Nanobody variants against a Comamonadaceae SMI1/KNR4 family protein

The target is an SMI1/KNR4 family protein from Comamonadaceae, possibly a single domain of it: MEQPSSSPTVRLDEAALRAIASAYPGLAADYLAYLRDTGWGESASGCMIYSAPVPAHEIYGPDAALGGKLLLGDDFQGHCLGYDLQARCYGEVSPEGLWQPWPADQGLASYVA

The starting nanobody, numbered sequentially and not by an antibody scheme: QWQLVESGGGLVQAGGSLRLSCTASGFTFSTRLMGWYRQTAGNEREWVATITDGGQAIYADSVKGRFTISRDNAKNTVYLQMNSLKPEDTAVYYCAAFPGPRLNHAHWGQGTPVTVSS

Folding the sequences together gives this model.
Amino acid sequence: MEQPSSSPTVRLDEAALRAIASAYPGLAADYLAYLRDTGWGESASGCMIYSAPVPAHEIYGPDAALGGKLLLGDDFQGHCLGYDLQARCYGEVSPEGLWQPWPADQGLASYVA
Amino acid sequence: QWQLVESGGGLVQAGGSLRLSCTASGFTFSTRLMGWYRQTAGNEREWVATITDGGQAIYADSVKGRFTISRDNAKNTVYLQMNSLKPEDTAVYYCAAFPGPRLNHAHWGQGTPVTVSS
Repeated sequence: MEQPSSSPTVRLDEAALRAIASAYPGLAADYLAYLRDTGWGESASGCMIYSAPVPAHEIYGPDAALGGKLLLGDDFQGHCLGYDLQARCYGEVSPEGLWQPWPADQGLASYVA
Repeated sequence: QWQLVESGGGLVQAGGSLRLSCTASGFTFSTRLMGWYRQTAGNEREWVATITDGGQAIYADSVKGRFTISRDNAKNTVYLQMNSLKPEDTAVYYCAAFPGPRLNHAHWGQGTPVTVSS
């Protein structure tokens, strides 16, 4: 029995998932699985999960020390969930643009659940 | 400095229509998810609708079939067409852009108030 929806999400189809994976080699498998199985939109935790990654420098500008980082969502309070393609870990970007990596074994579930 | 400015609210009778606008500046609009939210005093902000950069839209059940979100990337503007308005739609309406690194309730702007009279 599925839970009643309180905030709808939209699952991505296979073609959209392949396009994302091709654009960002090394992107976390659990992020792609979340987009396939749950979808983009407001997560169960109340945070927004984007329909595709956004390069952090497009948001914080070319002078920010956020090369190789992608934004995947945010908490409606100015803190973004990110992913470091080189280190292959999640992390957070503060409203000021400061990167805080998560432990390497911490996955998306802690953000969306 | 990026900004989102909501407009188009007002007083309308039940059954009427309003079109809200939200104009963005200071950031690349065309790549953002855009959303509309609403809030009454003392309550948490309620999600209304979201539109992707490619134009795919989703809606809260309470507004589905009555509200339409759309965007014009050339004008850096997102719209909310509100039809068949009910008194329960009375709120201050806010737009949001995602990612929004300075986006929190203090940076959503002042919103645009909508009052639906019975």

All structures and outcomes here come from computation, and none has been measured experimentally.

Round 1 tries F98V+L103F, and the modelled interface deteriorates. In the starting design, the first reference, CDR3 Phe98 rests against the target's Met48, Tyr50 and Phe76, while binder Leu103 only grazes target Gly78. The variant cannot be placed reliably. Valine may be too small for that hydrophobic patch, but either replacement could be responsible.

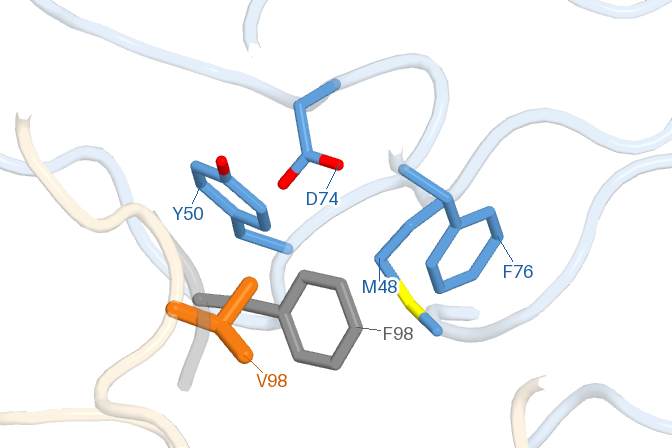
F98V beside target Met48, Tyr50 and Phe76, with the old side chain gray, the new one orange and target residues blue. Here and below, any dashes link polar atoms that lie close in one sampled model; the discussion ignores those that don't recur across predictions.

With T31N in round 2, the modelled interface deteriorates. CDR1 Thr31 has no consistent target contact to lose, and the variant's position is uncertain, so contacts do not explain the result.

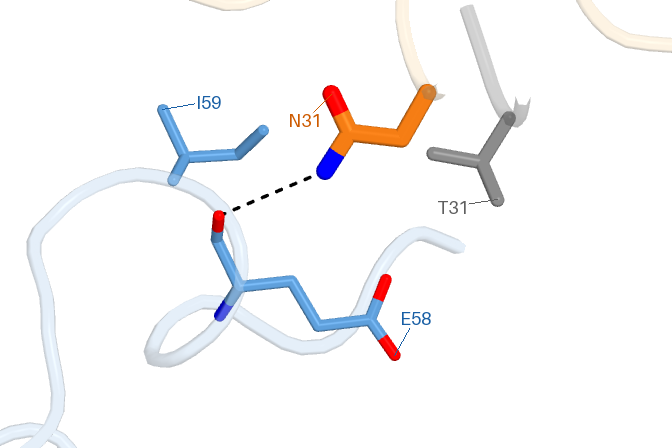
T31N near target Glu58 and Ile59.

Round 3 brings L33F and a deterioration of the modelled interface. CDR1 Leu33 lies against target Trp40 and Tyr50. Phenylalanine yields no dependable complex, perhaps because its rigid ring fits poorly beside these aromatics.

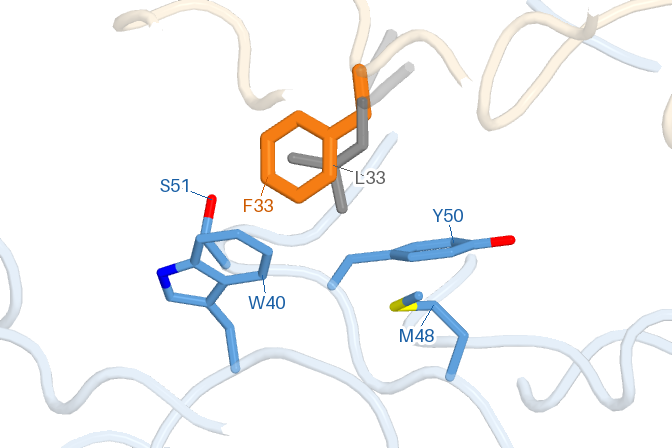
L33F with target Trp40, Met48 and Tyr50.

The replacement in round 4 is T52N, and the modelled interface improves. This CDR2 position touches target Trp40 before and after, and binder Gln56 now meets that tryptophan too. Removing threonine's branch next to the backbone may let the loop settle closer. Asn52 joins the reference.

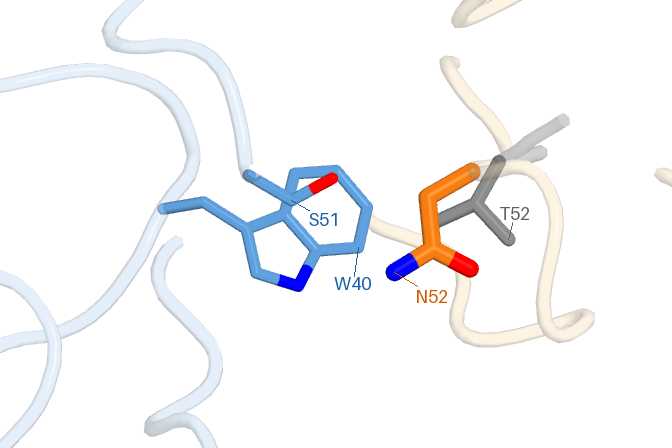
T52N beside target Trp40 and Ser51.

Under T50F+P99T in round 5, the modelled interface deteriorates sharply. In the reference, CDR2 Thr50 touches target Met48, and CDR3 Pro99 nestles among target Tyr50, Val54, Ile59 and Leu71. No reliable arrangement emerges for the variant. A hydroxyl may suit that nonpolar pocket poorly, though this round cannot separate the replacements.

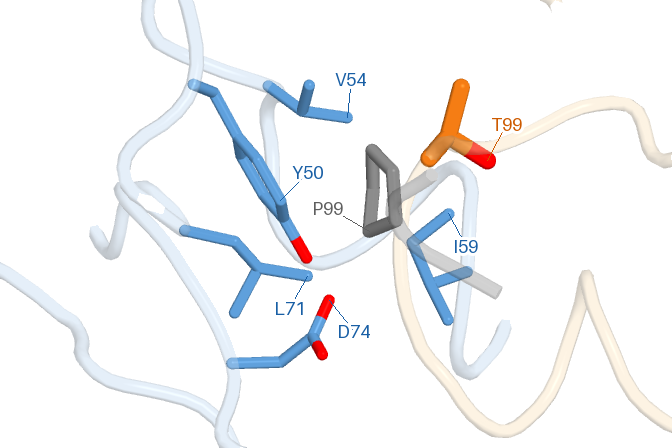
P99T among target Tyr50, Val54, Ile59 and Leu71.

Round 6 tests P99L, and the modelled interface deteriorates severely, leaving the binder without a trustworthy placement. Leucine is nonpolar, so the pocket probably also depends on proline's compact shape or its restraint of the CDR3 backbone.

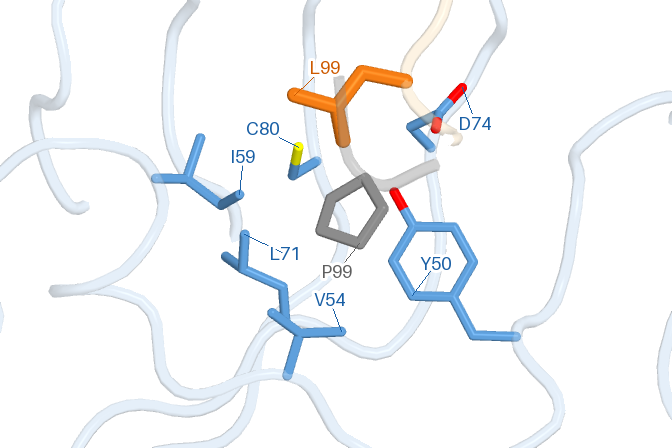
P99L among target Tyr50, Val54, Ile59 and Leu71.

After Q56W in round 7, the modelled interface deteriorates. CDR2 Gln56 touches target Val10 and Trp40 and hydrogen-bonds to the latter. Tryptophan keeps only the packing against Trp40, suggesting that extra aromatic surface cannot make up for a slender, hydrogen-bonding amide.

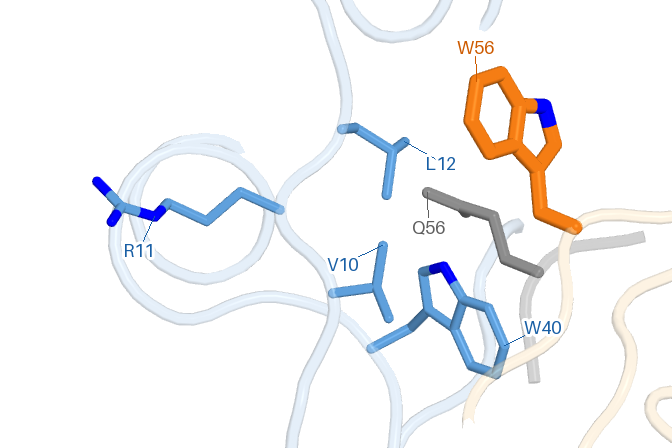
Q56W near target Val10, Arg11 and Trp40.

F98G removes a side chain in round 8, and the modelled interface deteriorates. Glycine keeps none of the ring's contacts with target Tyr50 and Phe76. Binder Asn52 gains a hydrogen bond to target Ser51, but binder Leu33 and Ile58 part from target Trp40 and Pro8, respectively. The ring may help seat the whole nanobody.

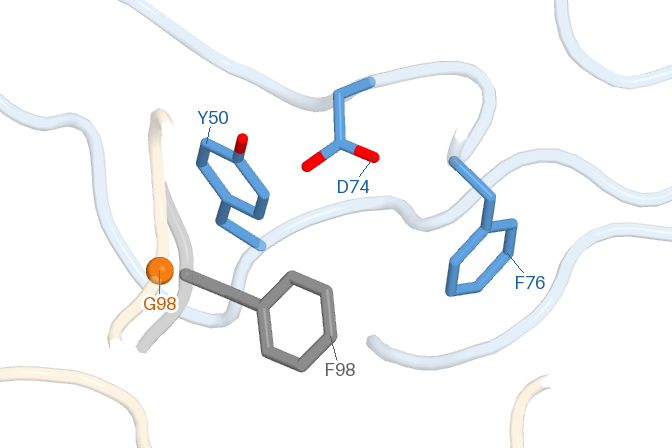
F98G beside target Tyr50, Asp74 and Phe76.

Round 9 introduces N52V, with which the modelled interface deteriorates. Valine still touches target Trp40, but binder Gln56 no longer lies against it. Valine branches as threonine does, which supports the idea that this shape hinders CDR2.

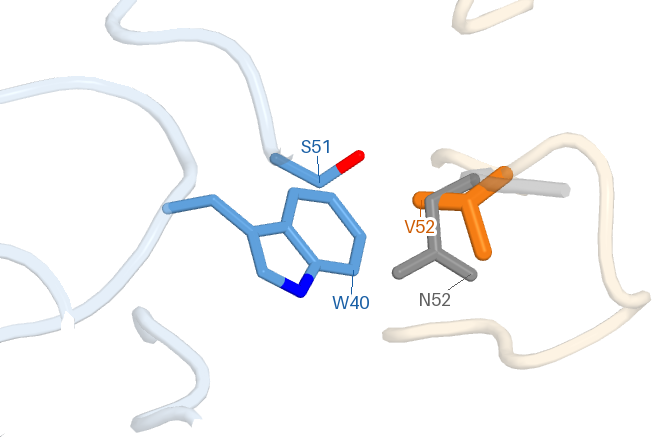
N52V beside target Trp40 and Ser51.

With T31N+R102P in round 10, the modelled interface improves. Binder Asn31 hydrogen-bonds to target Glu58, where threonine had no steady partner. In CDR3, Arg102's hydrogen bond to the backbone of target Phe76 gives way to proline resting on the target's helical Ile59 and Tyr60. Binder framework Tyr37 gains a hydrogen bond to target Glu42, framework Trp47 meets target Ser6, and binder Leu103 forms a backbone-to-backbone hydrogen bond with target Pro95.

Since T31N alone fares worse on the starting design, proline may shape CDR3 so that Asn31 can reach the helix, but no variant isolates R102P. Both replacements enter the reference.

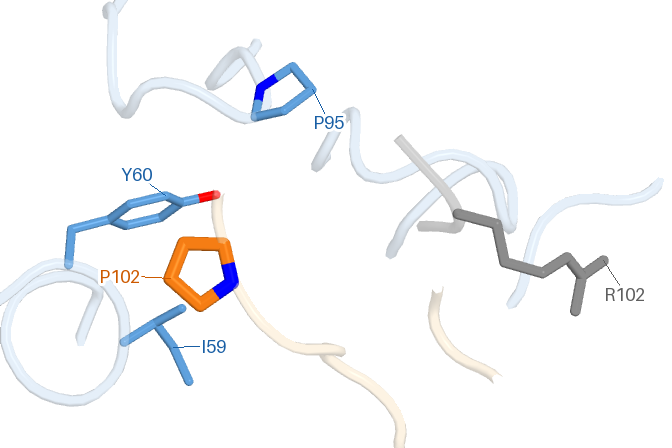
R102P near target Ile59, Tyr60 and Pro95, with the old binder laid onto the new pose.

Round 11 restores threonine through N52T, and the modelled interface deteriorates markedly. Contact with target Trp40 persists, yet binder Leu33 leaves target Met48, and the framework contacts with target Glu42 and Ser6 disappear. Position 52 seems to influence how distant residues sit.

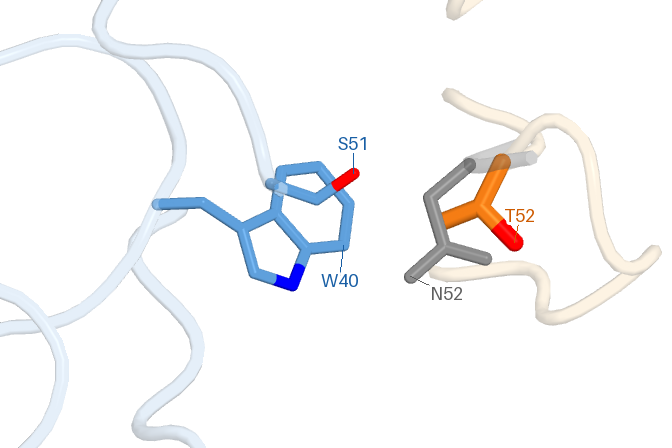
N52T beside target Trp40 and Ser51.

For N52Y+H107Y in round 12, the deterioration of the modelled interface is large. In the reference, binder Asn52 touches target Trp40, while CDR3 His107 hydrogen-bonds to target Asp74 and leans on target Phe76. The variant has no credible docked position. Tyrosine could crowd either site, and the effects cannot be separated.

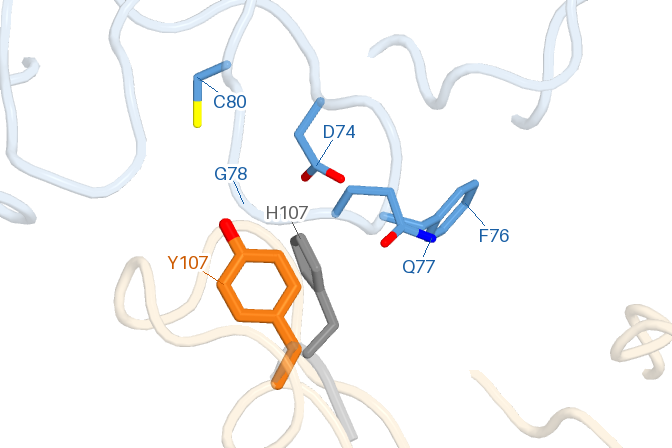
H107Y near target Asp74, Phe76 and Gln77.

Round 13 takes P99T alone, and the modelled interface deteriorates steeply. Proline's fit in the hydrophobic pocket gives way to an uncertain complex. This replacement could therefore account for round 5, leaving the effect of T50F unknown.

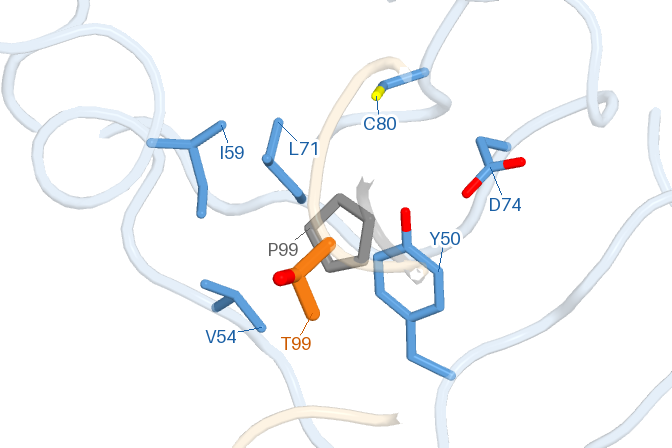
P99T with target Tyr50, Val54, Ile59, Leu71 and Cys80.

When round 14 applies N52I, the modelled interface deteriorates greatly. Isoleucine retains contact with target Trp40, but the framework loses target Glu42 and Ser6. Threonine, valine and isoleucine all branch at the beta carbon and all trail asparagine, so shape is a plausible cause.

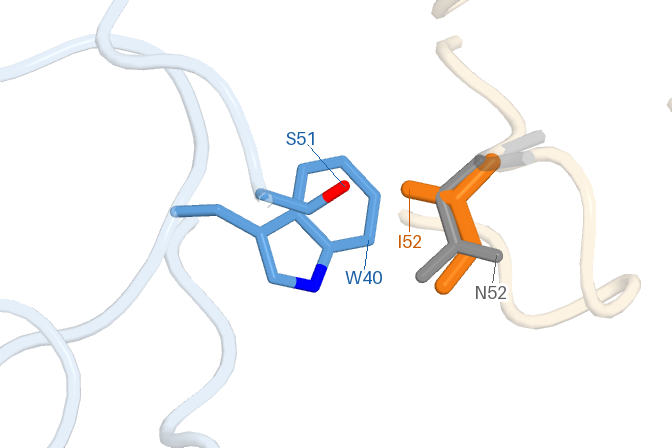
N52I beside target Trp40 and Ser51.

L33H follows in round 15, and the modelled interface deteriorates sharply. Histidine keeps leucine's contacts with target Trp40 and Tyr50 and adds hydrogen bonds to target Ser51, including its backbone, but gives up target Met48. The framework contacts with target Glu42 and Ser6 also go, as does binder Gln56's hydrogen bond to Trp40. New polar bonds apparently cannot replace leucine's aliphatic fit.

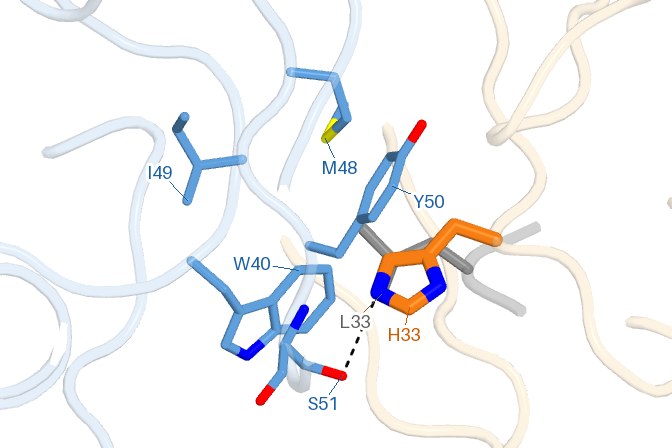
L33H with target Trp40, Met48, Tyr50 and Ser51.

In round 16, D53T makes the modelled interface deteriorate heavily. CDR2 Asp53 only brushes target Ser51 and Ala52, and threonine has no lasting contact. The binder also loses its links to target Glu42, Ser6 and Pro95. Such light local contacts do not explain so large an effect, although aspartate might support the CDR2 turn.

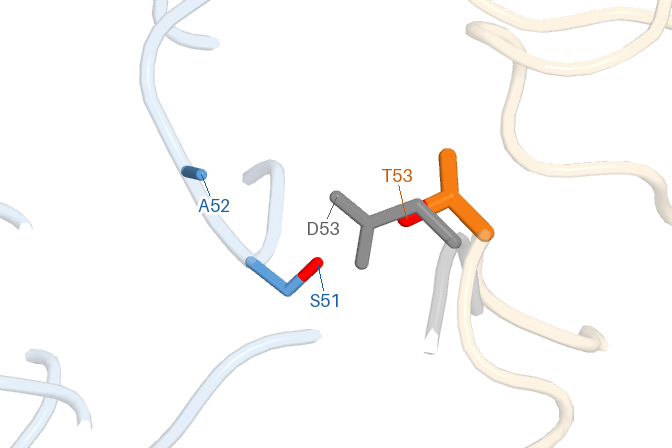
D53T near target Ser51 and Ala52.

Round 17 tries F98L, and the modelled interface deteriorates. Leucine reaches target Met48 but not Tyr50 or Phe76. Binder Gln56 picks up target Val10, while binder His107 loses target Phe76 and the framework loses target Glu42 and Ser6. As with glycine, the inference is that spanning this patch takes a broad ring.

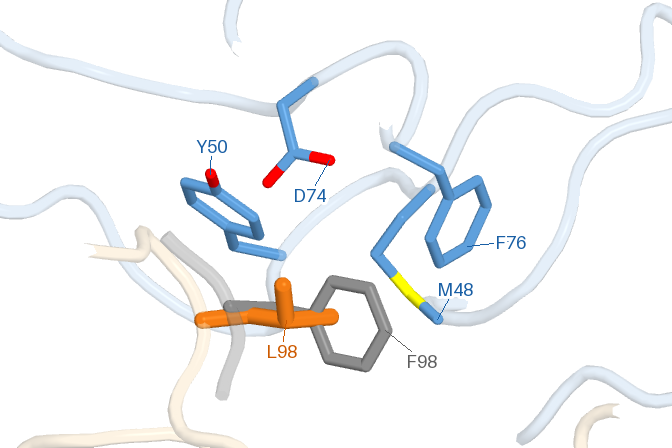
F98L beside target Met48, Tyr50 and Phe76.

With T50Y in round 18, the modelled interface improves. Where binder Thr50 touches only target Trp40, tyrosine lies across target Trp40, Glu42 and Met48 and hydrogen-bonds to Glu42. Binder Asn52 now touches and hydrogen-bonds to target Ser51, and binder Gln56 reaches target Val10. Framework Tyr37 loses its bond to Glu42, and framework Trp47 leaves target Ser6 and Ser7. The ring probably fills space that threonine leaves open while its hydroxyl takes over the glutamate. The reference keeps this replacement.

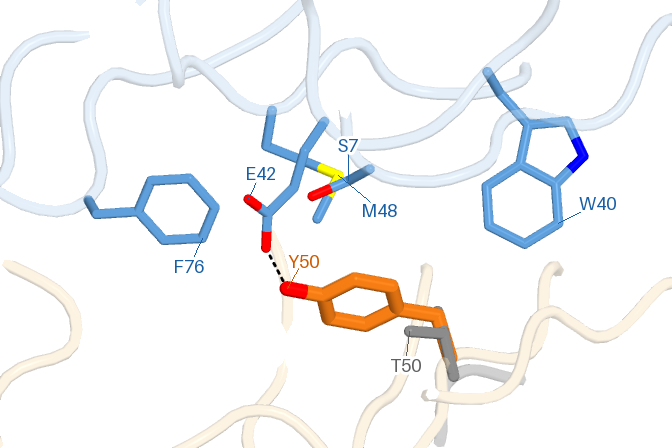
T50Y with target Trp40, Glu42 and Met48.

The best design overall carries T31N+T50Y+T52N+R102P, and its confidently modelled interface improves greatly on the start: QWQLVESGGGLVQAGGSLRLSCTASGFTFSNRLMGWYRQTAGNEREWVAYINDGGQAIYADSVKGRFTISRDNAKNTVYLQMNSLKPEDTAVYYCAAFPGPPLNHAHWGQGTPVTVSS

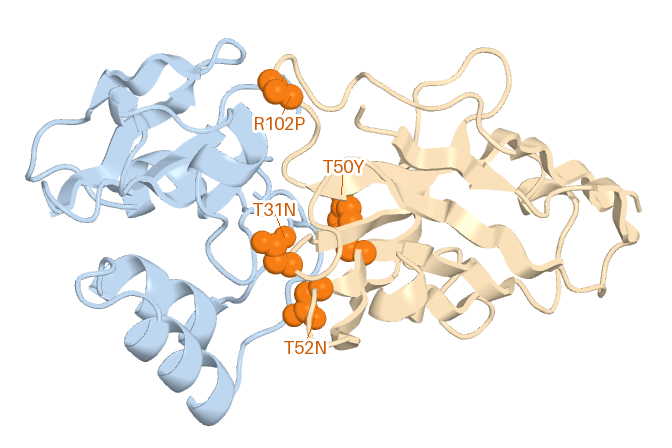
The whole final complex, with the target pale blue, the binder pale orange and side chains that differ from the start as orange spheres.

The predictions favor a binder that surrounds target Trp40, using an aliphatic leucine at 33, a tyrosine at 50 that also bonds to target Glu42, and hydrogen-bonding amides at 52 and 56. Binder Ile58 and Trp47 extend this surface toward target Pro8. In CDR3, they favor aromatic Phe98 across target Met48, Tyr50 and Phe76, and compact Pro99 in the pocket of target Tyr50, Val54, Ile59 and Leu71. Binder Asn31 and Pro102 are favored as a pair against the target helix from Glu58 to Tyr60.

The same predictions argue against beta-branched residues at binder position 52, rings at 33, tryptophan at 56, smaller side chains at 98, and leucine or threonine at 99. They also favor aspartate over threonine at 53, so a residue with little target contact is not necessarily free to change.